Q: How does a binder grip a helical surface where small nonpolar patches lie among acids, histidines and an asparagine? It has to cover the patches while leaving the polar groups with partners. Here the target is a HEAT repeat protein from Catenibacillus scindens, possibly a single domain of it, and the binder is a nanobody.

Target: MSKLDKVQKVVHKGKVHELVKLTQDKEEEIRMAAVSGLGEVGGDDGFNALIALLESEDEEIKIAAVKALAIVNNDHAETHLRYLMEHDSNPKIQEAIRKSLSILSKSSH

Starting nanobody: QVQLQESGGGLVQAGGSLRLSCAASGSILDRAPLTWYRQAPGKQREWVATMYRDGDTVYASSVEGRFTLSRDNAKNTVYLQMNSLKPEDTAVYYCNLYLRATFYWGQGTQVTVSS

This is the structural model for those sequences.
Amino acid sequence: MSKLDKVQKVVHKGKVHELVKLTQDKEEEIRMAAVSGLGEVGGDDGFNALIALLESEDEEIKIAAVKALAIVNNDHAETHLRYLMEHDSNPKIQEAIRKSLSILSKSSH
Amino acid sequence: QVQLQESGGGLVQAGGSLRLSCAASGSILDRAPLTWYRQAPGKQREWVATMYRDGDTVYASSVEGRFTLSRDNAKNTVYLQMNSLKPEDTAVYYCNLYLRATFYWGQGTQVTVSS
């Protein structure tokens, strides 16, 4: 079983704590898949992990967390994205936030 | 093993105030966002507020203007000052922190607001 297949199995089982460990994997592809998986699994722990990842020093992890907040089932994702938009001037982060906010506005109500 | 412990809950009349504390057994509070949740009987757990690593805060609309987060790093404690309390604020309040692949949850502190 590939490590990426392991990530998908962890997602399907909803094992948030294992996904969290995988966000620190040495391989970038595994880290990105794990961050996306946090958005798919959600819950309080998935949401809180994504909030922490918004403060990552790794630009690619931060972008992945921004994208995952667009699909996490938590009504407060927008509040954190708008906070980040006002406090992170990086153009790549700004663009990722705009896309995620657009997705959230289409699924409003 | 690092733990979070809430305290400061109790019974208070509507319009009153309480200050909750979330104390950590280690120096971790400025390394990750700290979040308060609450859960009333028969309801889903609800996000209340988050303090980011740099100390900036965001609040749920239901509590904004009434609740204030603050942090004392020397005591490894985050405080939730709750003013103008309403009966609908009645809940068990939990603090949570996620750092380096570990979730830290407290056991909760009961807040009861009587009319």

A: Structures and outcomes alike are computed, not measured, with each change judged by how a prediction rates the interface. Numbering runs sequentially along each chain, not by an antibody scheme. In the starting model, all three CDR loops meet the target, as do the binder's framework residues Tyr37, Arg45, Trp47 and Trp105. Each step modifies the running best, and its changes are kept only if it comes out ahead.

Q: What does the first step, Tyr52Pro + Tyr98Asp + Phe103Trp, do?

A: Tyr52 lies against the target's Glu55 and Tyr83 and hydrogen-bonds to its His80. Tyr98 covers target Val20, Ala49 and Ala52, and Phe103 meets target Val16, His17, Val20, Asp45 and Ala49. Predicted binding is greatly reduced, with no reliable placement of the nanobody. Altering three aromatic contacts together probably disrupts too much packing.

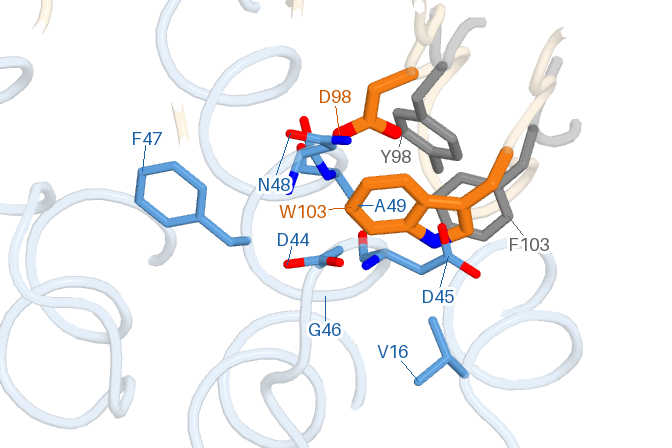
Phe103Trp and Tyr98Asp laid onto the earlier pose near target Asp45, Asn48 and Ala49, with old side chains gray, new ones orange and target residues blue. Only one of the repeated predictions is pictured each time, with dashes for its possible hydrogen bonds; the text follows the consensus of the predictions, so the two can differ.

Q: And Phe103Arg alone?

A: This removes the ring beside the target's Val16, Val20 and Ala49. The variant ranks worse, and its binding geometry is uncertain. A long, positive side chain may suit this partly nonpolar spot poorly, despite target Asp45 nearby.

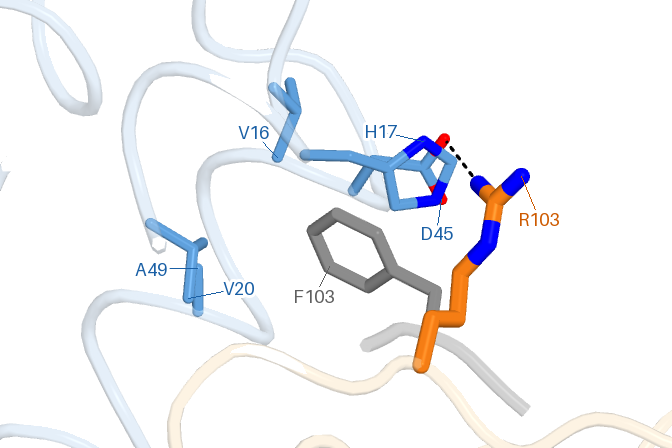
Phe103Arg beside target Val16, His17, Val20, Asp45 and Ala49.

Q: What about Thr35Arg + Asp54Ala?

A: Thr35 only grazes target Asn48, and Asp54 target Tyr83. The pair comes out far behind in the prediction, without a dependable pose. Such light contacts don't explain the loss, though arginine might crowd the interface.

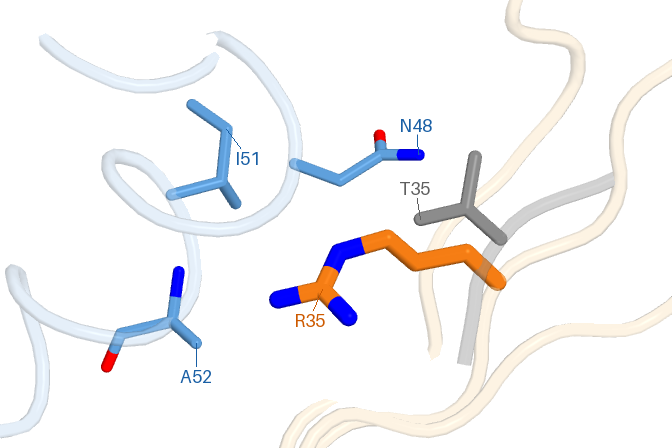
Thr35Arg near target Asn48, Ile51 and Ala52.

Q: How does Arg53Asn + Tyr98Leu fare?

A: Arg53 holds target Glu55 through a salt bridge and hydrogen bonds involving the backbone, while Tyr98 covers target Val20, Ala49 and Ala52. This is expected to be a much weaker binder. No clear pose emerges. Leucine may cover the patch less well than a ring, but the two effects can't be separated.

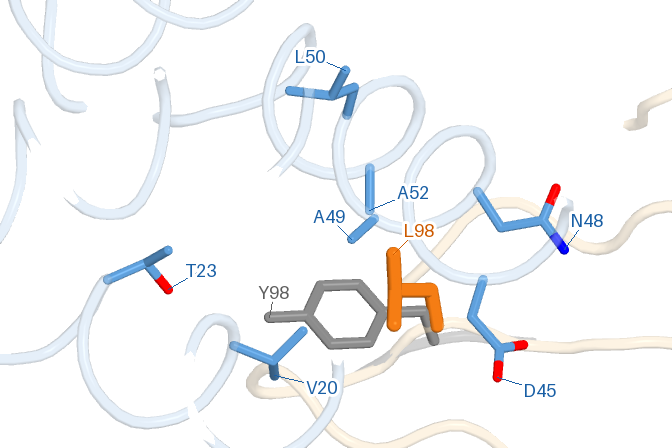
Tyr98Leu laid onto the earlier pose, by target Val20, Ala49 and Ala52.

Q: What happens with Pro33Ser + Arg53Lys?

A: Pro33 rests on the target's Ile51, Ala52 and Glu55, the acid that Arg53 pairs with. The design ranks far worse and cannot be placed reliably. Losing nonpolar contact at position 33 is one plausible cause.

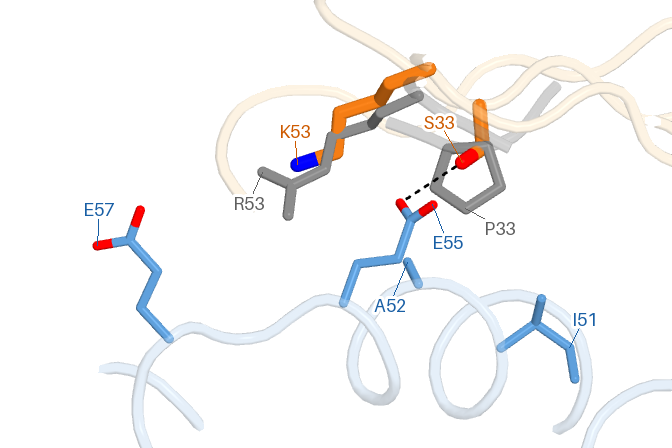
Pro33Ser and Arg53Lys with target Ile51, Ala52 and Glu55.

Q: And Ala32Ser + Pro33Tyr + Arg100Ile?

A: Ala32 brushes target Glu55, Pro33 sits on the patch just described, and Arg100 has no lasting contact. Predicted binding is reduced, and the new contacts are uncertain. Tyrosine may be too bulky at 33, although the other changes could contribute.

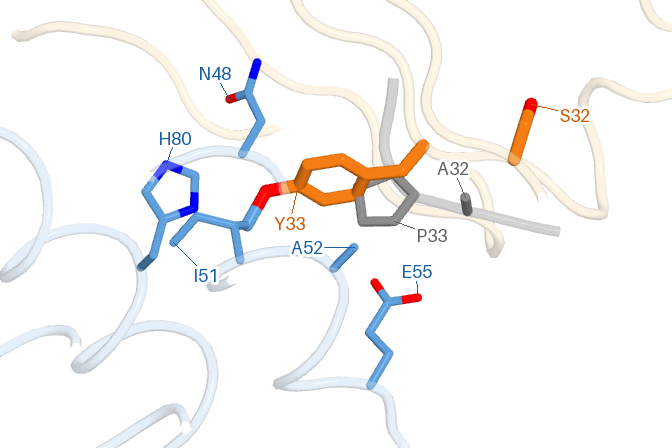
Pro33Tyr and Ala32Ser near target Ile51, Ala52 and Glu55.

Q: What does Asp56Gly do?

A: Asp56, in CDR2, leans on target Tyr83 and hydrogen-bonds to it. The change comes out ahead in the prediction and joins the running best. Gly56 hardly reaches that tyrosine, and contact with target Ile51 passes from the binder's Pro33 to its Tyr52. Glycine may let the loop settle more comfortably, or shedding a negative charge may help near an acidic surface.

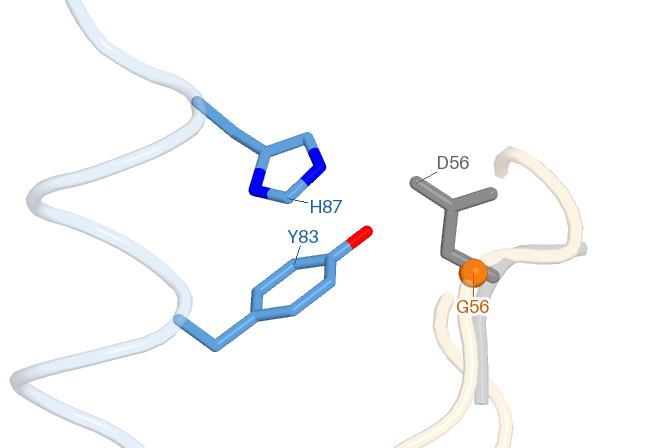
Asp56Gly beside target Tyr83 and His87.

Q: From there, what about Thr35Val + Tyr52Arg + Arg100Ser?

A: Tyr52 now contacts target Ile51, Glu55, His80 and Tyr83, Thr35 skims target Asn48, and Arg100 has no steady partner. The variant ranks worse. Arg52 gains a salt bridge to target Glu55 but lacks the hydrogen bond to His80, while Val35 and Ser100 make only glancing contact. The binder's Tyr37 and Trp105 also lose hydrogen bonds, so the new charge pair seems insufficient compensation.

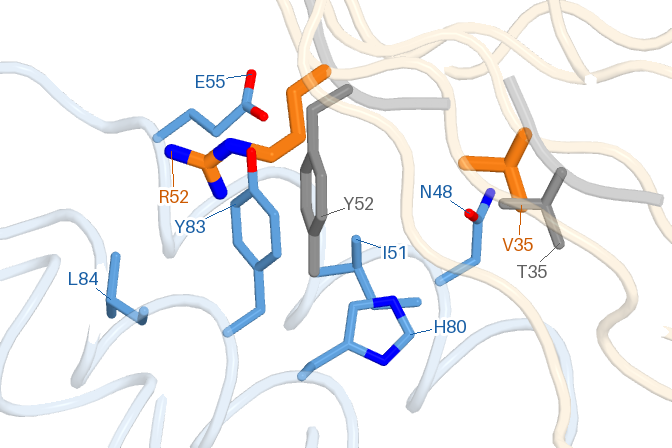
Tyr52Arg and Thr35Val among target Asn48, Glu55, His80 and Tyr83.

Q: How about Arg53Lys + Ala101Asp?

A: Arg53 pairs with target Glu55, and Ala101 touches target Val20. Predicted binding is essentially unchanged, so neither is kept. Lys53 retains the backbone hydrogen bonds without the salt bridge, suggesting that the bridge is dispensable. Asp101 only skirts target His17, Val20 and Lys21.

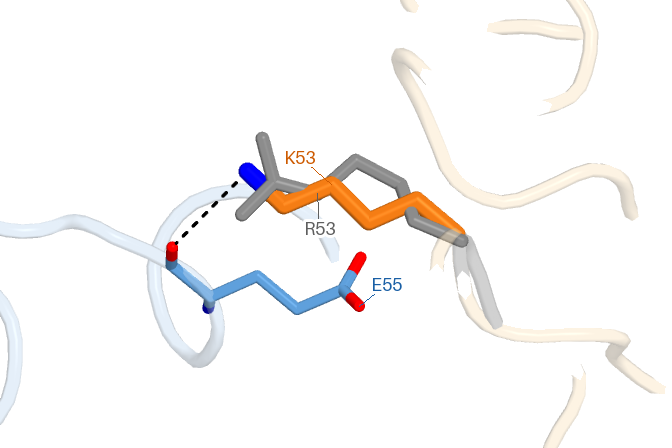
Arg53Lys next to target Glu55.

Q: And Thr50Tyr?

A: Thr50, in CDR2, sits against target His80. The variant ranks about level with the running best. Tyrosine also reaches target Ile51, but the binder's Tyr37 and Trp47 lose some packing, which may cancel the gain.

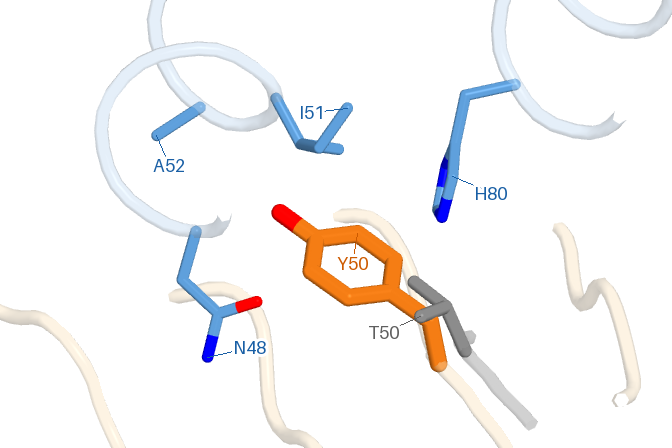
Thr50Tyr with target Ile51 and His80.

Q: What comes of Phe103Gln?

A: In the running best, Phe103 lies against target Val20, Asp45, Asn48 and Ala49. Predicted binding stays about the same. Glutamine hydrogen-bonds to the target's Asn48 and Asp45 backbone, apparently an even trade of nonpolar packing for polar contacts.

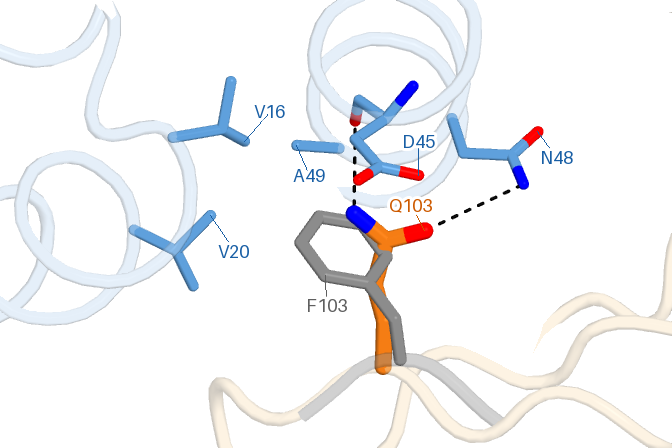
Phe103Gln near target Val20, Asp45, Asn48 and Ala49.

Q: What if the step is Ala101Asp + Phe103Gln?

A: Both old residues touch target Val20, with Phe103 extending to the helix bearing target Asp45. The pair comes out roughly even in the prediction. Gln103 hydrogen-bonds to target Asp45 and Asn48, while Asp101 makes only faint contact and seems to add little.

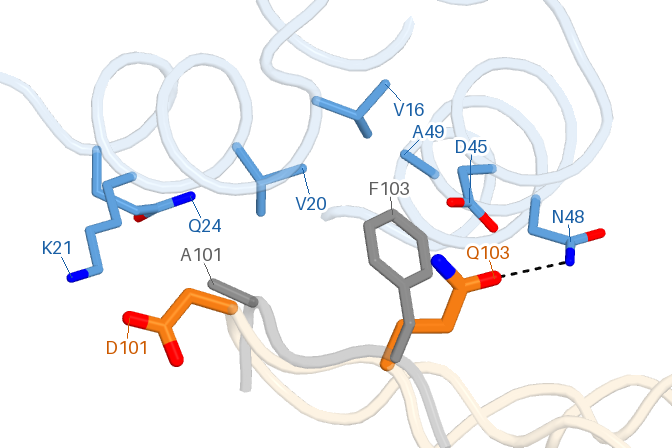
Ala101Asp and Phe103Gln by target Val20, Lys21, Asp45 and Asn48.

Q: And Arg53Ser + Tyr59Leu?

A: Arg53 grips target Glu55, and Tyr59 just reaches target Thr79. The ranking hardly moves. Leu59 has no steady contact, but Ser53 still hydrogen-bonds to the glutamate, including through its backbone. That backbone bond may matter more than the charge.

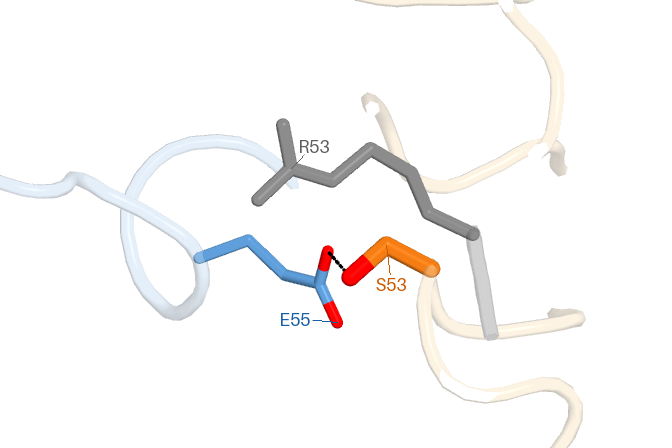
Arg53Ser beside target Glu55.

Q: What about Pro33Leu + Ala101Asp + Phe103Gln?

A: Pro33 now rests only on target Ala52, Ala101 on target Val20, and Phe103 on target Val20, Asp45, Asn48 and Ala49. This is expected to be a much stronger binder, and all three changes carry forward. Leu33 covers target Ile51 and Ala52, the Asp101 backbone hydrogen-bonds to target His17, and Gln103 bonds to target Asp45 and Asn48. Since the two CDR3 changes were neutral without it, leucine makes the difference in this combination, probably by filling out the nonpolar patch.

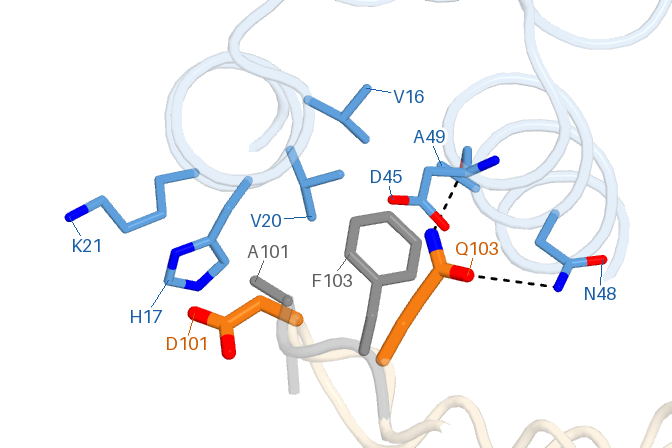
Ala101Asp and Phe103Gln with target His17, Val20, Asp45 and Asn48.

Q: How does Thr35His + Arg53Asn do?

A: Thr35 scarcely meets target Asn48, and Arg53 still has its salt bridge to target Glu55. Predicted binding is improved, making this the running best. His35 presses against target Asn48 and Ile51, and Asn53 keeps the backbone bond to the glutamate, though binder Asn96 loses its hydrogen bond. Histidine may fill space that threonine leaves open, but neither change is tested alone.

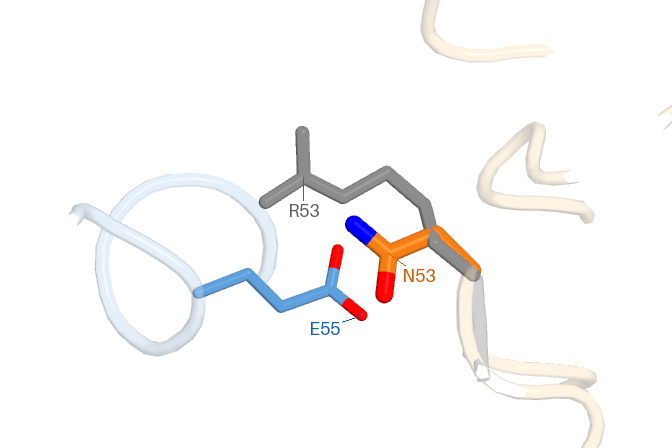
Arg53Asn next to target Glu55.

Q: And His35Thr + Thr50Val + Asp101Glu?

A: His35 contacts target Asn48 and Ile51, Thr50 target His80, and the Asp101 backbone target His17. The variant falls far behind in the prediction. Thr35 hydrogen-bonds to the asparagine but loses the isoleucine, Val50 keeps its contact, and Glu101 swaps the backbone bond for packing on target Val20. Binder Asp54 also ends up near target Glu55, so charge repulsion may add to the lost contacts.

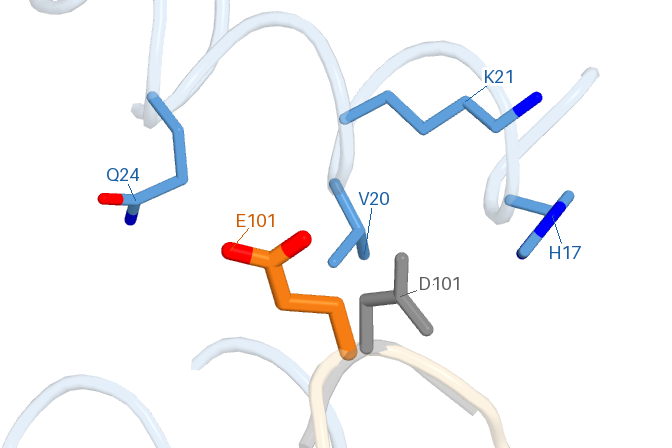
Asp101Glu near target His17, Val20, Lys21 and Gln24.

Q: What does Tyr52Gly do?

A: Tyr52 spans target Glu55 and Tyr83 and hydrogen-bonds to target His80. Predicted binding is sharply reduced, with no trustworthy pose. This single change suggests that the tyrosine is an anchor, though glycine might also loosen the loop.

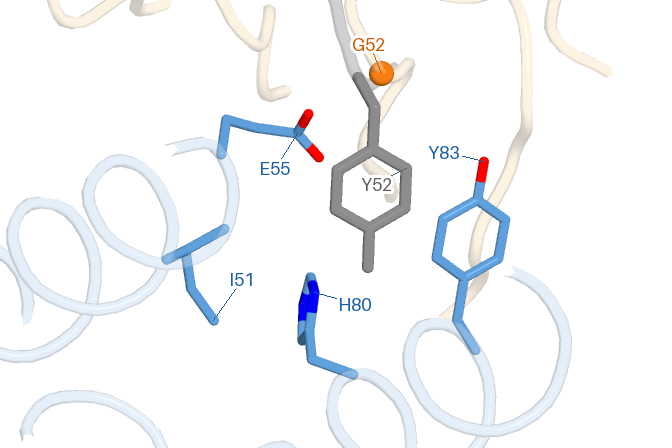
Tyr52Gly among target Ile51, Glu55, His80 and Tyr83.

Q: What about Leu33Phe + Gln103Lys?

A: Leu33 covers target Ile51 and Ala52, and Gln103 bonds to target Asp45 and Asn48. The design ranks far worse, and its placement is unresolved. Either change could be responsible, since earlier variants with a ring at 33 or a positive charge at 103 also fall behind.

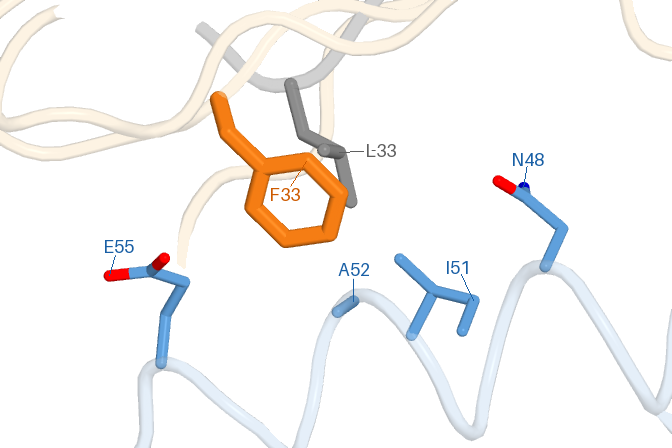
Leu33Phe beside target Asn48, Ile51, Ala52 and Glu55.

Q: And Tyr52Lys + Asp54Glu?

A: Tyr52 meets target Glu55, His80 and Tyr83, and Asp54 now hydrogen-bonds to that same Tyr83. A much weaker binder is expected. The nanobody shifts, neither new residue holds a contact, and binder Asn53 loses its backbone bond. A flexible lysine probably cannot stand in for the ring, though the glutamate may share the blame.

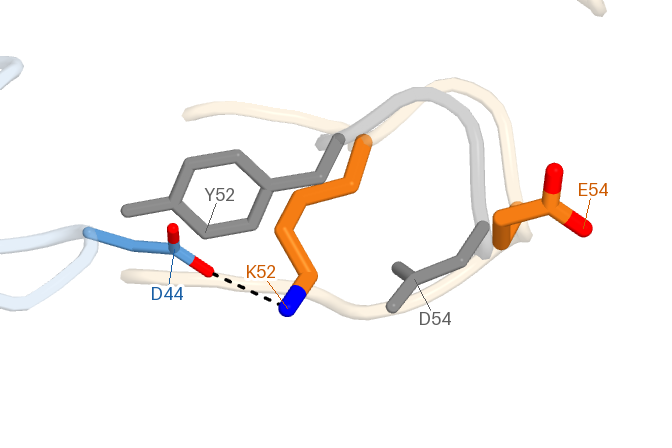
Tyr52Lys and Asp54Glu, with the old binder laid onto the new pose and target Asp44 drawn.

Q: Which design is best overall?

A: The one carrying Pro33Leu + Thr35His + Arg53Asn + Asp56Gly + Ala101Asp + Phe103Gln. It ranks far better than the start, and its interface is predicted with confidence.

Its sequence: QVQLQESGGGLVQAGGSLRLSCAASGSILDRALLHWYRQAPGKQREWVATMYNDGGTVYASSVEGRFTLSRDNAKNTVYLQMNSLKPEDTAVYYCNLYLRDTQYWGQGTQVTVSS

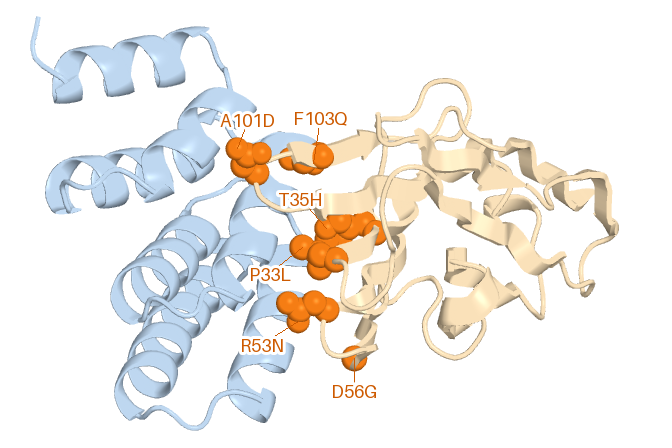
The final complex, with the target pale blue, the binder pale orange and side chains that differ from the start as orange spheres.

Q: So what does this target want from a binder?

A: The predictions favor a medium-sized aliphatic side chain, leucine, at binder position 33, over target Ile51 and Ala52. They favor tyrosine at 52, where it offers both a ring and a hydrogen bond, and glycine at 56. His35 appears useful against target Asn48 and Ile51, though its gain is shared with Asn53. Tyr98 stays over target Ala49 and Ala52, but its replacements are only tested alongside other changes.

Among the polar contacts, position 53 accepts several side chains that preserve the backbone bond to target Glu55. Position 103 takes phenylalanine or glutamine, and Asp101 offers its backbone to target His17. The binder's framework, never varied at these contacts, supplies Tyr37, Arg45 and Trp105 around target Asp44, Asp45 and Asn48, and Trp47 against target His76, Thr79 and His80.

The predictions disfavor replacing Tyr52 or putting a positive charge at 103. Less certainly, because the changes come in groups, they disfavor serine or aromatic rings at 33, arginine at 35 and losing the ring at 98. Although the site is rich in acids, no step that adds a positive side chain comes out ahead, and close fit with well-placed hydrogen bonds seems to count for more.